# A nanobody against the FKBP-type domain of trigger factor

Trigger factor is a bacterial chaperone, and our target is its FKBP-type prolyl isomerase domain from Bdellovibrio bacteriovorus. The site comprises strand residues F8, G10, F57 and F73, together with loops spanning L17 to S21, A31 to G37 and Y61 to L66.

Target sequence: GDIAVINFEGFMGGAPLENGSGTDHHLELGAKQFIEGFEDGIVGMKKGETKTLSLKFPDPYHSAELAGKPVEFKVTLNQIKAKVLP

Starting nanobody: QVQLQESGGGLVQAGGSLRLSCTVSGRISSPNIMGWFRQAAGKGREFVAAMNWGDGSTYHTDSVKGRFTISKDSAKNTMYLQMNSLKPEDTAVYYCAHLHLFARGLTPLSVINWGQGTQVTVSS

We number the nanobody sequentially, and every edit is on that chain. All structures and changes in binding are computed, and none has been checked by experiment.

## The binding loops CDR1 and CDR3

Round 1 combines S30E in CDR1 with R104S and L109F in CDR3. The starting nanobody has no reliable placement, so we cannot say what the old residues touch. Predicted binding is unchanged. S104 hydrogen-bonds to the backbone of target K32 and Q33, F109 rests on target A31 and K32, and E30 finds no lasting partner. We keep the starting design.

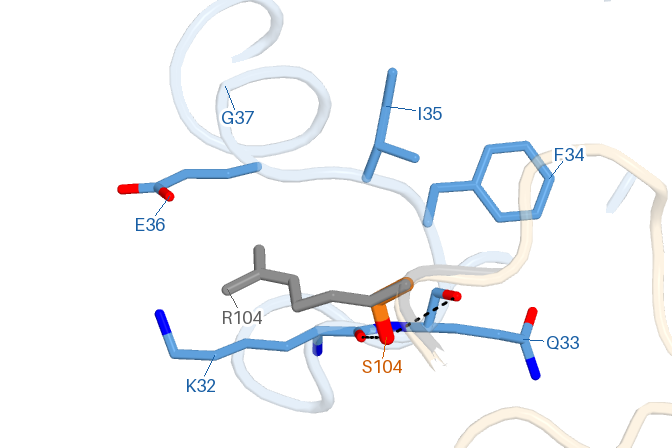
R104S beside target K32 to G37, with the old side chain gray, the new one orange and target residues blue. Here and below, any dashes link polar atoms that lie close in one sampled model; the text follows the consensus of the predictions, so the two can differ.

Round 2 makes I33T in CDR1 and F102Y in CDR3, again without known prior contacts. Predicted binding is greatly improved, making this the best design so far. T33 hydrogen-bonds to the side chain and backbone of target H62. Y102 fills a pocket of target F8, L17, G20, F34, F57 and F73, bonding to the backbone of G10, G20 and I35. A buried ring and new polar anchors plausibly settle the pose, though we cannot separate the two edits.

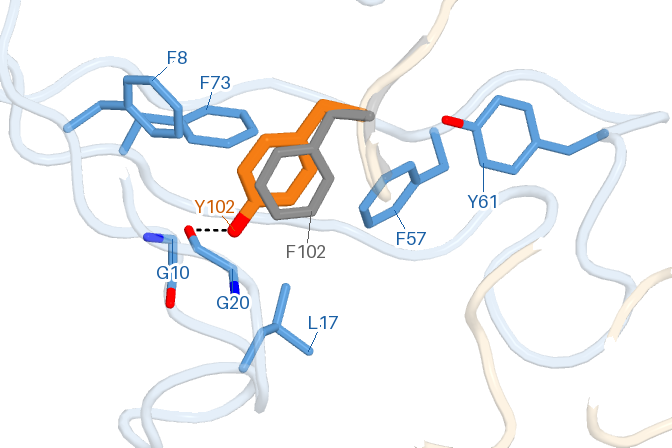
F102Y among target F8, L17, G20, F57 and F73.

## The rim of the site

Round 3 tries D55E in CDR2, where aspartate only grazes target S63, A64 and E65. Predicted binding is reduced. The longer glutamate touches target A64 and hydrogen-bonds to its backbone, so the contacts do not explain the loss.

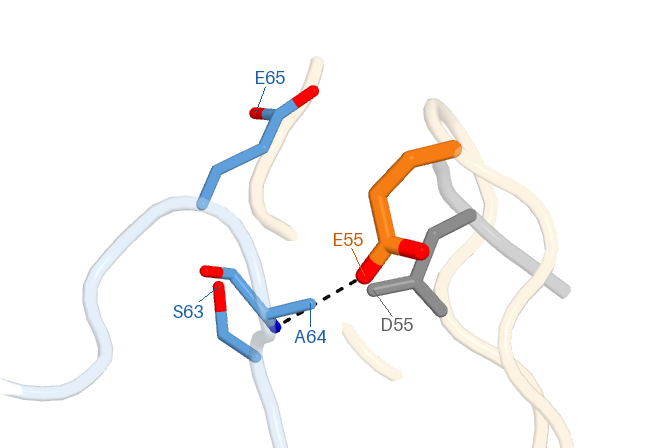
D55E near target S63, A64 and E65.

In round 4, N32E replaces a CDR1 asparagine that brushes target E18 and N19. Predicted binding is improved, and we carry the edit forward. E32 lies against target N19 and hydrogen-bonds to it, while nanobody R27 gains contact with target E18. Glutamate's extra reach probably helps it engage this loop.

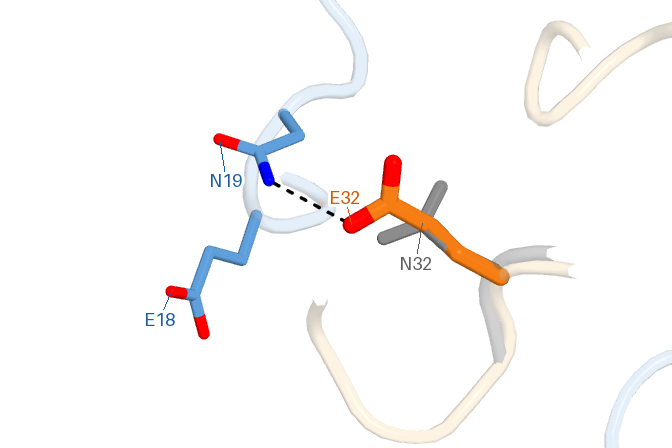
N32E beside target E18 and N19.

## The pocket and its neighbors

Round 5 brings L101W to CDR3. The leucine sits against target L17 and L66, its backbone bonded to Y61. This time predicted binding is reduced. Tryptophan reaches further, to target G10, N19, G20, F57 and F73, but nanobody H100 loses target F8 and F34, and nanobody P31 loses target E65. The bulky ring seems to gain contacts at its neighbors' expense.

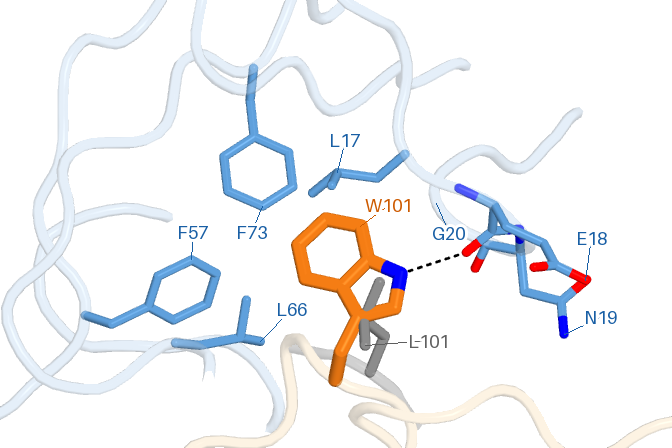
L101W with target L17, N19, F57, L66 and F73.

Round 6 pairs T33S, at the contact with target H62, with Y102I in the pocket. Predicted binding is sharply reduced. Serine preserves the hydrogen bonds to H62. Isoleucine still meets the target's phenylalanines but loses L17 and G20, and nanobody N52 loses its bond to H62. Poorer filling of the pocket is the likelier cause, although both edits could contribute.

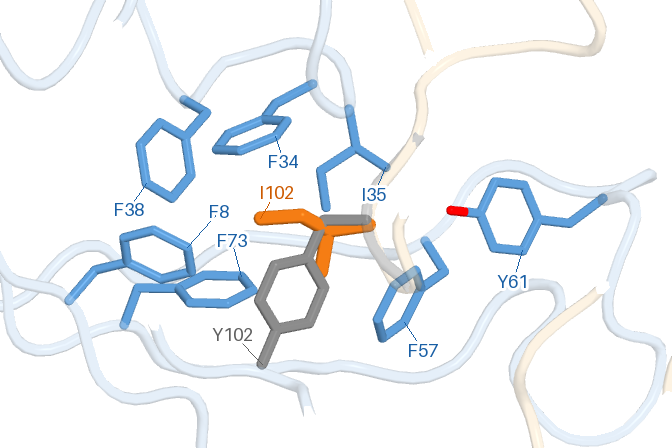
Y102I among target F8, F34, F38, F57 and F73.

## The target loop from Y61 to L66

Round 7 makes P31K and Y59Q. The proline rests on target E65 and L66, the tyrosine on target H62. Predicted binding is essentially unchanged. K31 forms a salt bridge with target E65, but Q59 hardly reaches H62, and nanobody S30, N52 and D55 lose hydrogen bonds to this loop. Gains and losses may cancel.

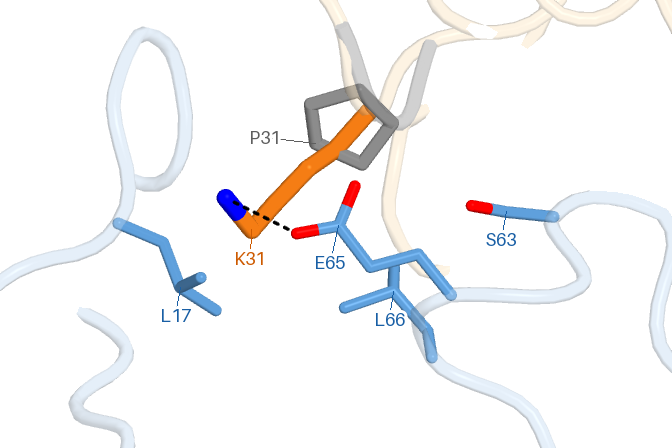
P31K beside target L17, S63, E65 and L66.

Round 8 combines S29N, P31Y and N52H. Beforehand, S29 touches target E18, P31 touches target E65 and L66, and N52 bonds to the backbone of target H62. The result is much reduced predicted binding. All three replacements make hydrogen bonds, to target E18, S63 or E65, yet the N52 bond goes, as do contacts from nanobody R27 and D55. Larger side chains may disturb the fit, but no single culprit emerges.

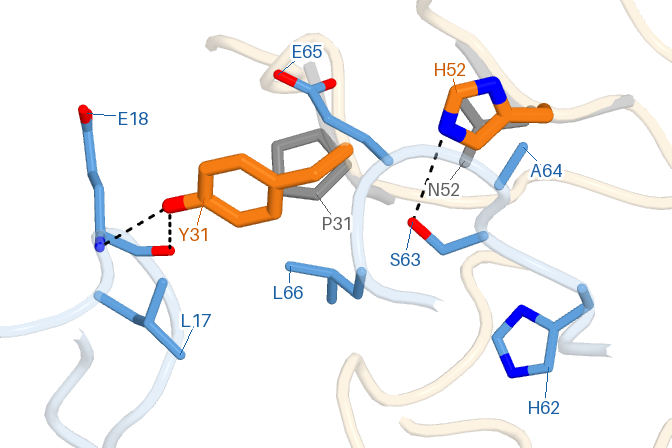
P31Y and N52H with target L17, E18 and H62 to L66.

## The pocket ring and the rim together

In round 9, N52S shortens that partner of target H62, and Y102F removes the hydroxyl from the pocket ring. Predicted binding stays about the same. S52 only skims the loop, while F102 retains the hydrophobic contacts without bonding to target G20. Here the ring appears to matter more than its hydroxyl. The best design so far remains that of round 4.

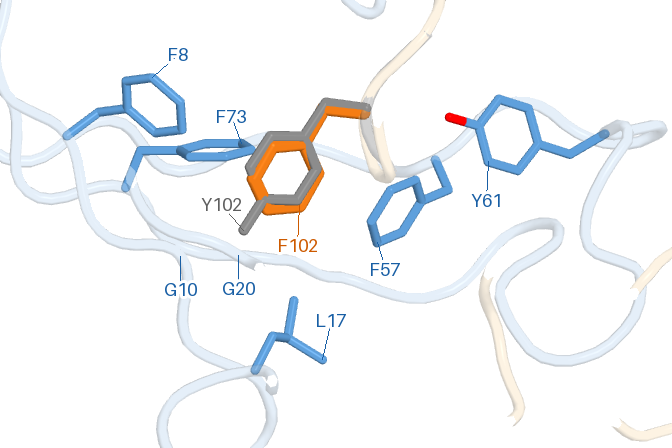
Y102F among target F8, G10, L17, G20, F57 and F73.

Round 10 pairs the same pocket edit, Y102F, with E32D at the contact with target N19. Now predicted binding is reduced. F102 again fills the pocket without the G20 bond, and D32 hydrogen-bonds to N19 but no longer lies against it. Given rounds 4 and 9, the shorter side chain at 32 is the main suspect.

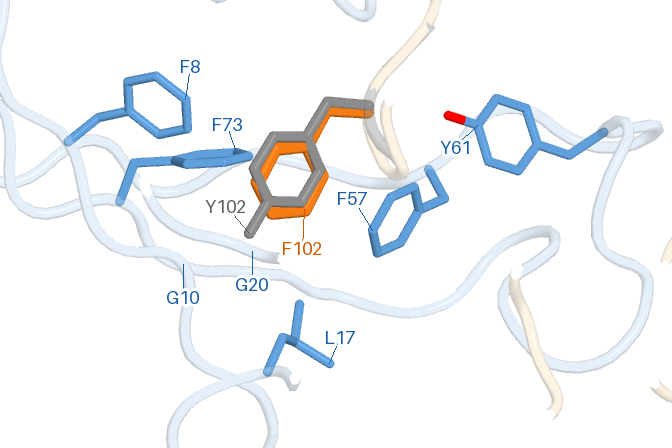
Y102F with target F8, L17, G20, F57, Y61 and F73.

## The outer edges of CDR2 and CDR3

Round 11 introduces S57R, L109R and S110G. Nanobody S57 has no lasting contact, the L109 backbone bonds to target Q33, and S110 grazes Q33. Predicted binding is improved, and all three edits join the best design so far. R57 reaches target A64, while R109 keeps the backbone bond and adds contact with target A31. G110 still scarcely touches. The long arginines may extend the interface, or glycine may ease the loop's shape; their shares are unknown.

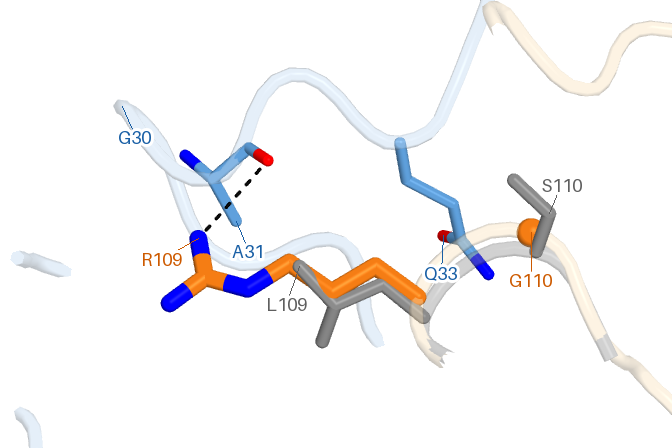
L109R and S110G near target G30, A31 and Q33.

Round 12 makes L101Q and R104T. The leucine contacts target L17 and L66. The arginine lies along target K32, I35 and E36, despite sharing K32's positive charge. We find predicted binding reduced. Both replacements hydrogen-bond to target backbone, Q101 at E18 and T104 at K32 to F34, but both give up their packing. The new polar bonds apparently cannot repay that loss.

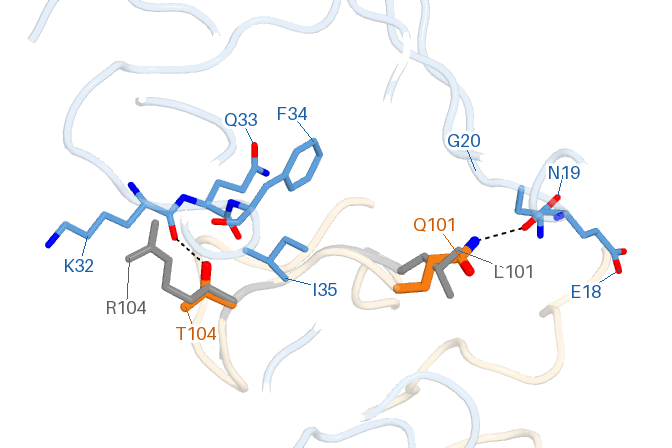
L101Q and R104T with target E18 to G20 and K32 to I35.

Round 13 revisits N52S and Y102F, at target H62 and the pocket, adding G110S beside target Q33. Predicted binding is reduced. S52 and S110 make only glancing contact, and F102 lacks the bonds to target G10 and G20. Nanobody T33 also loosens on H62, and nanobody R57 leaves target A64. The difference from round 9 could reflect the arginines now present, so we cannot simply blame position 110.

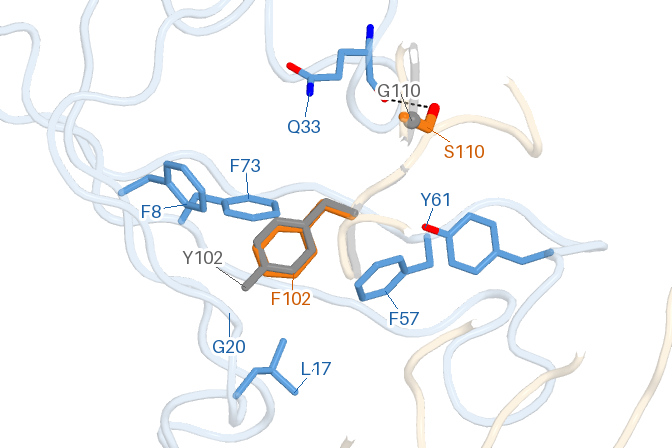
Y102F and G110S with target F8, L17, G20, Q33, F57 and F73.

## Across the three binding loops

Round 14 tries R27T and P31T, replacing a salt bridge to target E18 and a proline against target E65 and L66. Predicted binding is effectively unchanged. The T27 backbone bonds to target N19, and T31 keeps the packing but loses a backbone bond to target S63. Nanobody L101 trades target L17 and L66 for N19. This edge seems to accept alternative arrangements.

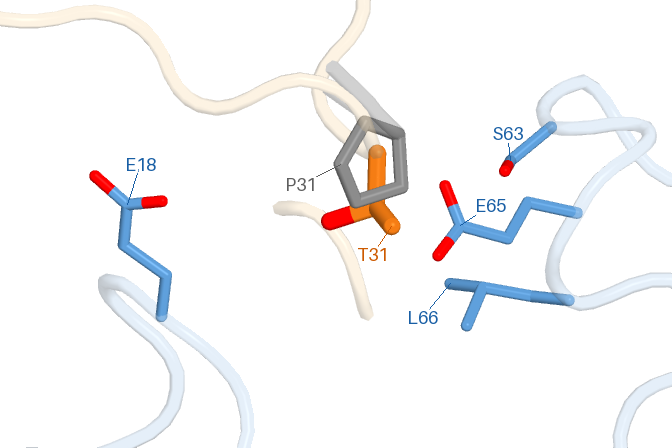
P31T near target E18, S63, E65 and L66.

Round 15 combines P31M, R57F and Y102L, whose old residues touch target E65 and L66, target A64, and the pocket, respectively. Predicted binding is greatly reduced. M31 keeps its contacts and adds target L17, F57 on the nanobody finds no stable partner, and L102 loses target G10, L17 and G20. Several CDR1 contacts also vanish. The echo of round 6 suggests that this pocket favors a ring.

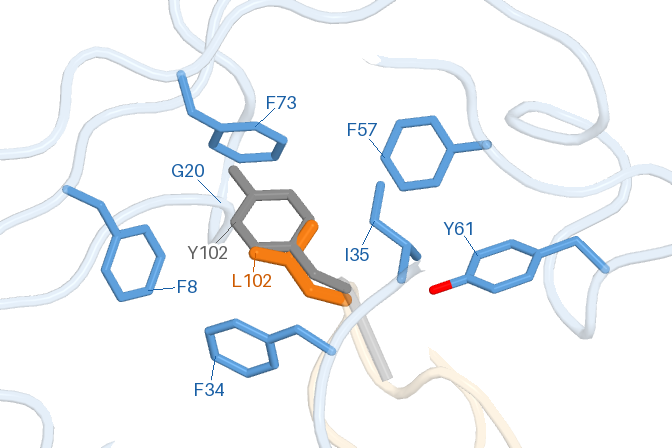
Y102L among target F8, G20, F34, F57 and F73.

Round 16 makes G105T, at a CDR3 position with no lasting target contact. Predicted binding is unchanged. Threonine finds no partner either, which probably explains the indifference, and nanobody R104 is no longer close to the like charge of target K32.

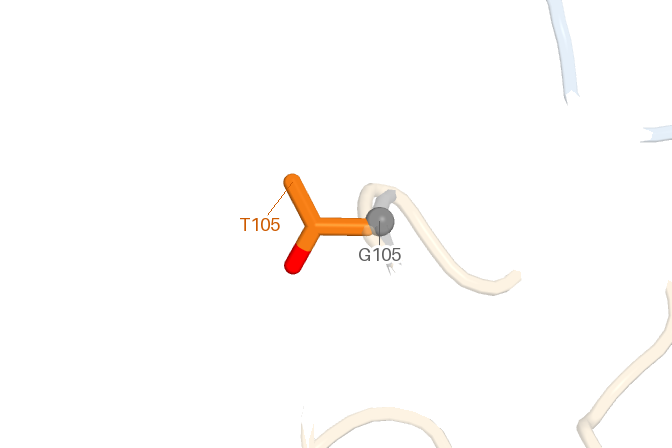
G105T, with no target residue near enough to be drawn.

## The whole interface

The best design overall comes from round 11 and carries N32E, T33 from I33T, S57R, F102Y, L109R and S110G. It has a confidently modelled interface and greatly improved predicted binding over the start.

Final nanobody: QVQLQESGGGLVQAGGSLRLSCTVSGRISSPETMGWFRQAAGKGREFVAAMNWGDGRTYHTDSVKGRFTISKDSAKNTMYLQMNSLKPEDTAVYYCAHLHLYARGLTPRGVINWGQGTQVTVSS

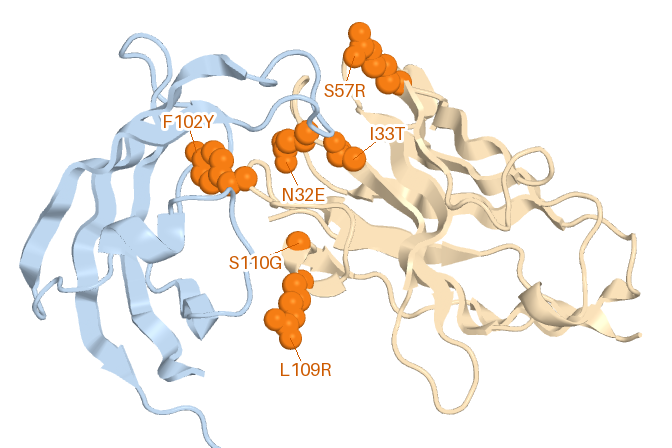
The final complex, with the target pale blue, the nanobody pale orange and side chains that differ from the start as orange spheres.

So what does this target want? The predictions favor an aromatic ring at nanobody position 102, inside the target's phenylalanine-lined pocket. Tyrosine adds bonds to the target backbone, though phenylalanine is tolerated in one setting. Beside it, they favor H100 against target F8 and F34, a leucine-sized hydrophobic residue at 101, and a long side chain at 104.

Around the rim, they favor a small hydroxyl-bearing residue at 33 for target H62 and glutamate at 32 for target N19. Arginines at 57 and 109 with glycine at 110 are favored as a set. Nanobody positions 27, 31, 59 and 105 look more forgiving.

The predictions argue against tryptophan at 101 and glutamate at 55 and, less directly, against isoleucine or leucine at 102 and trading packing for polar bonds at 101 and 104. An added contact is worth little if it unsettles those around it.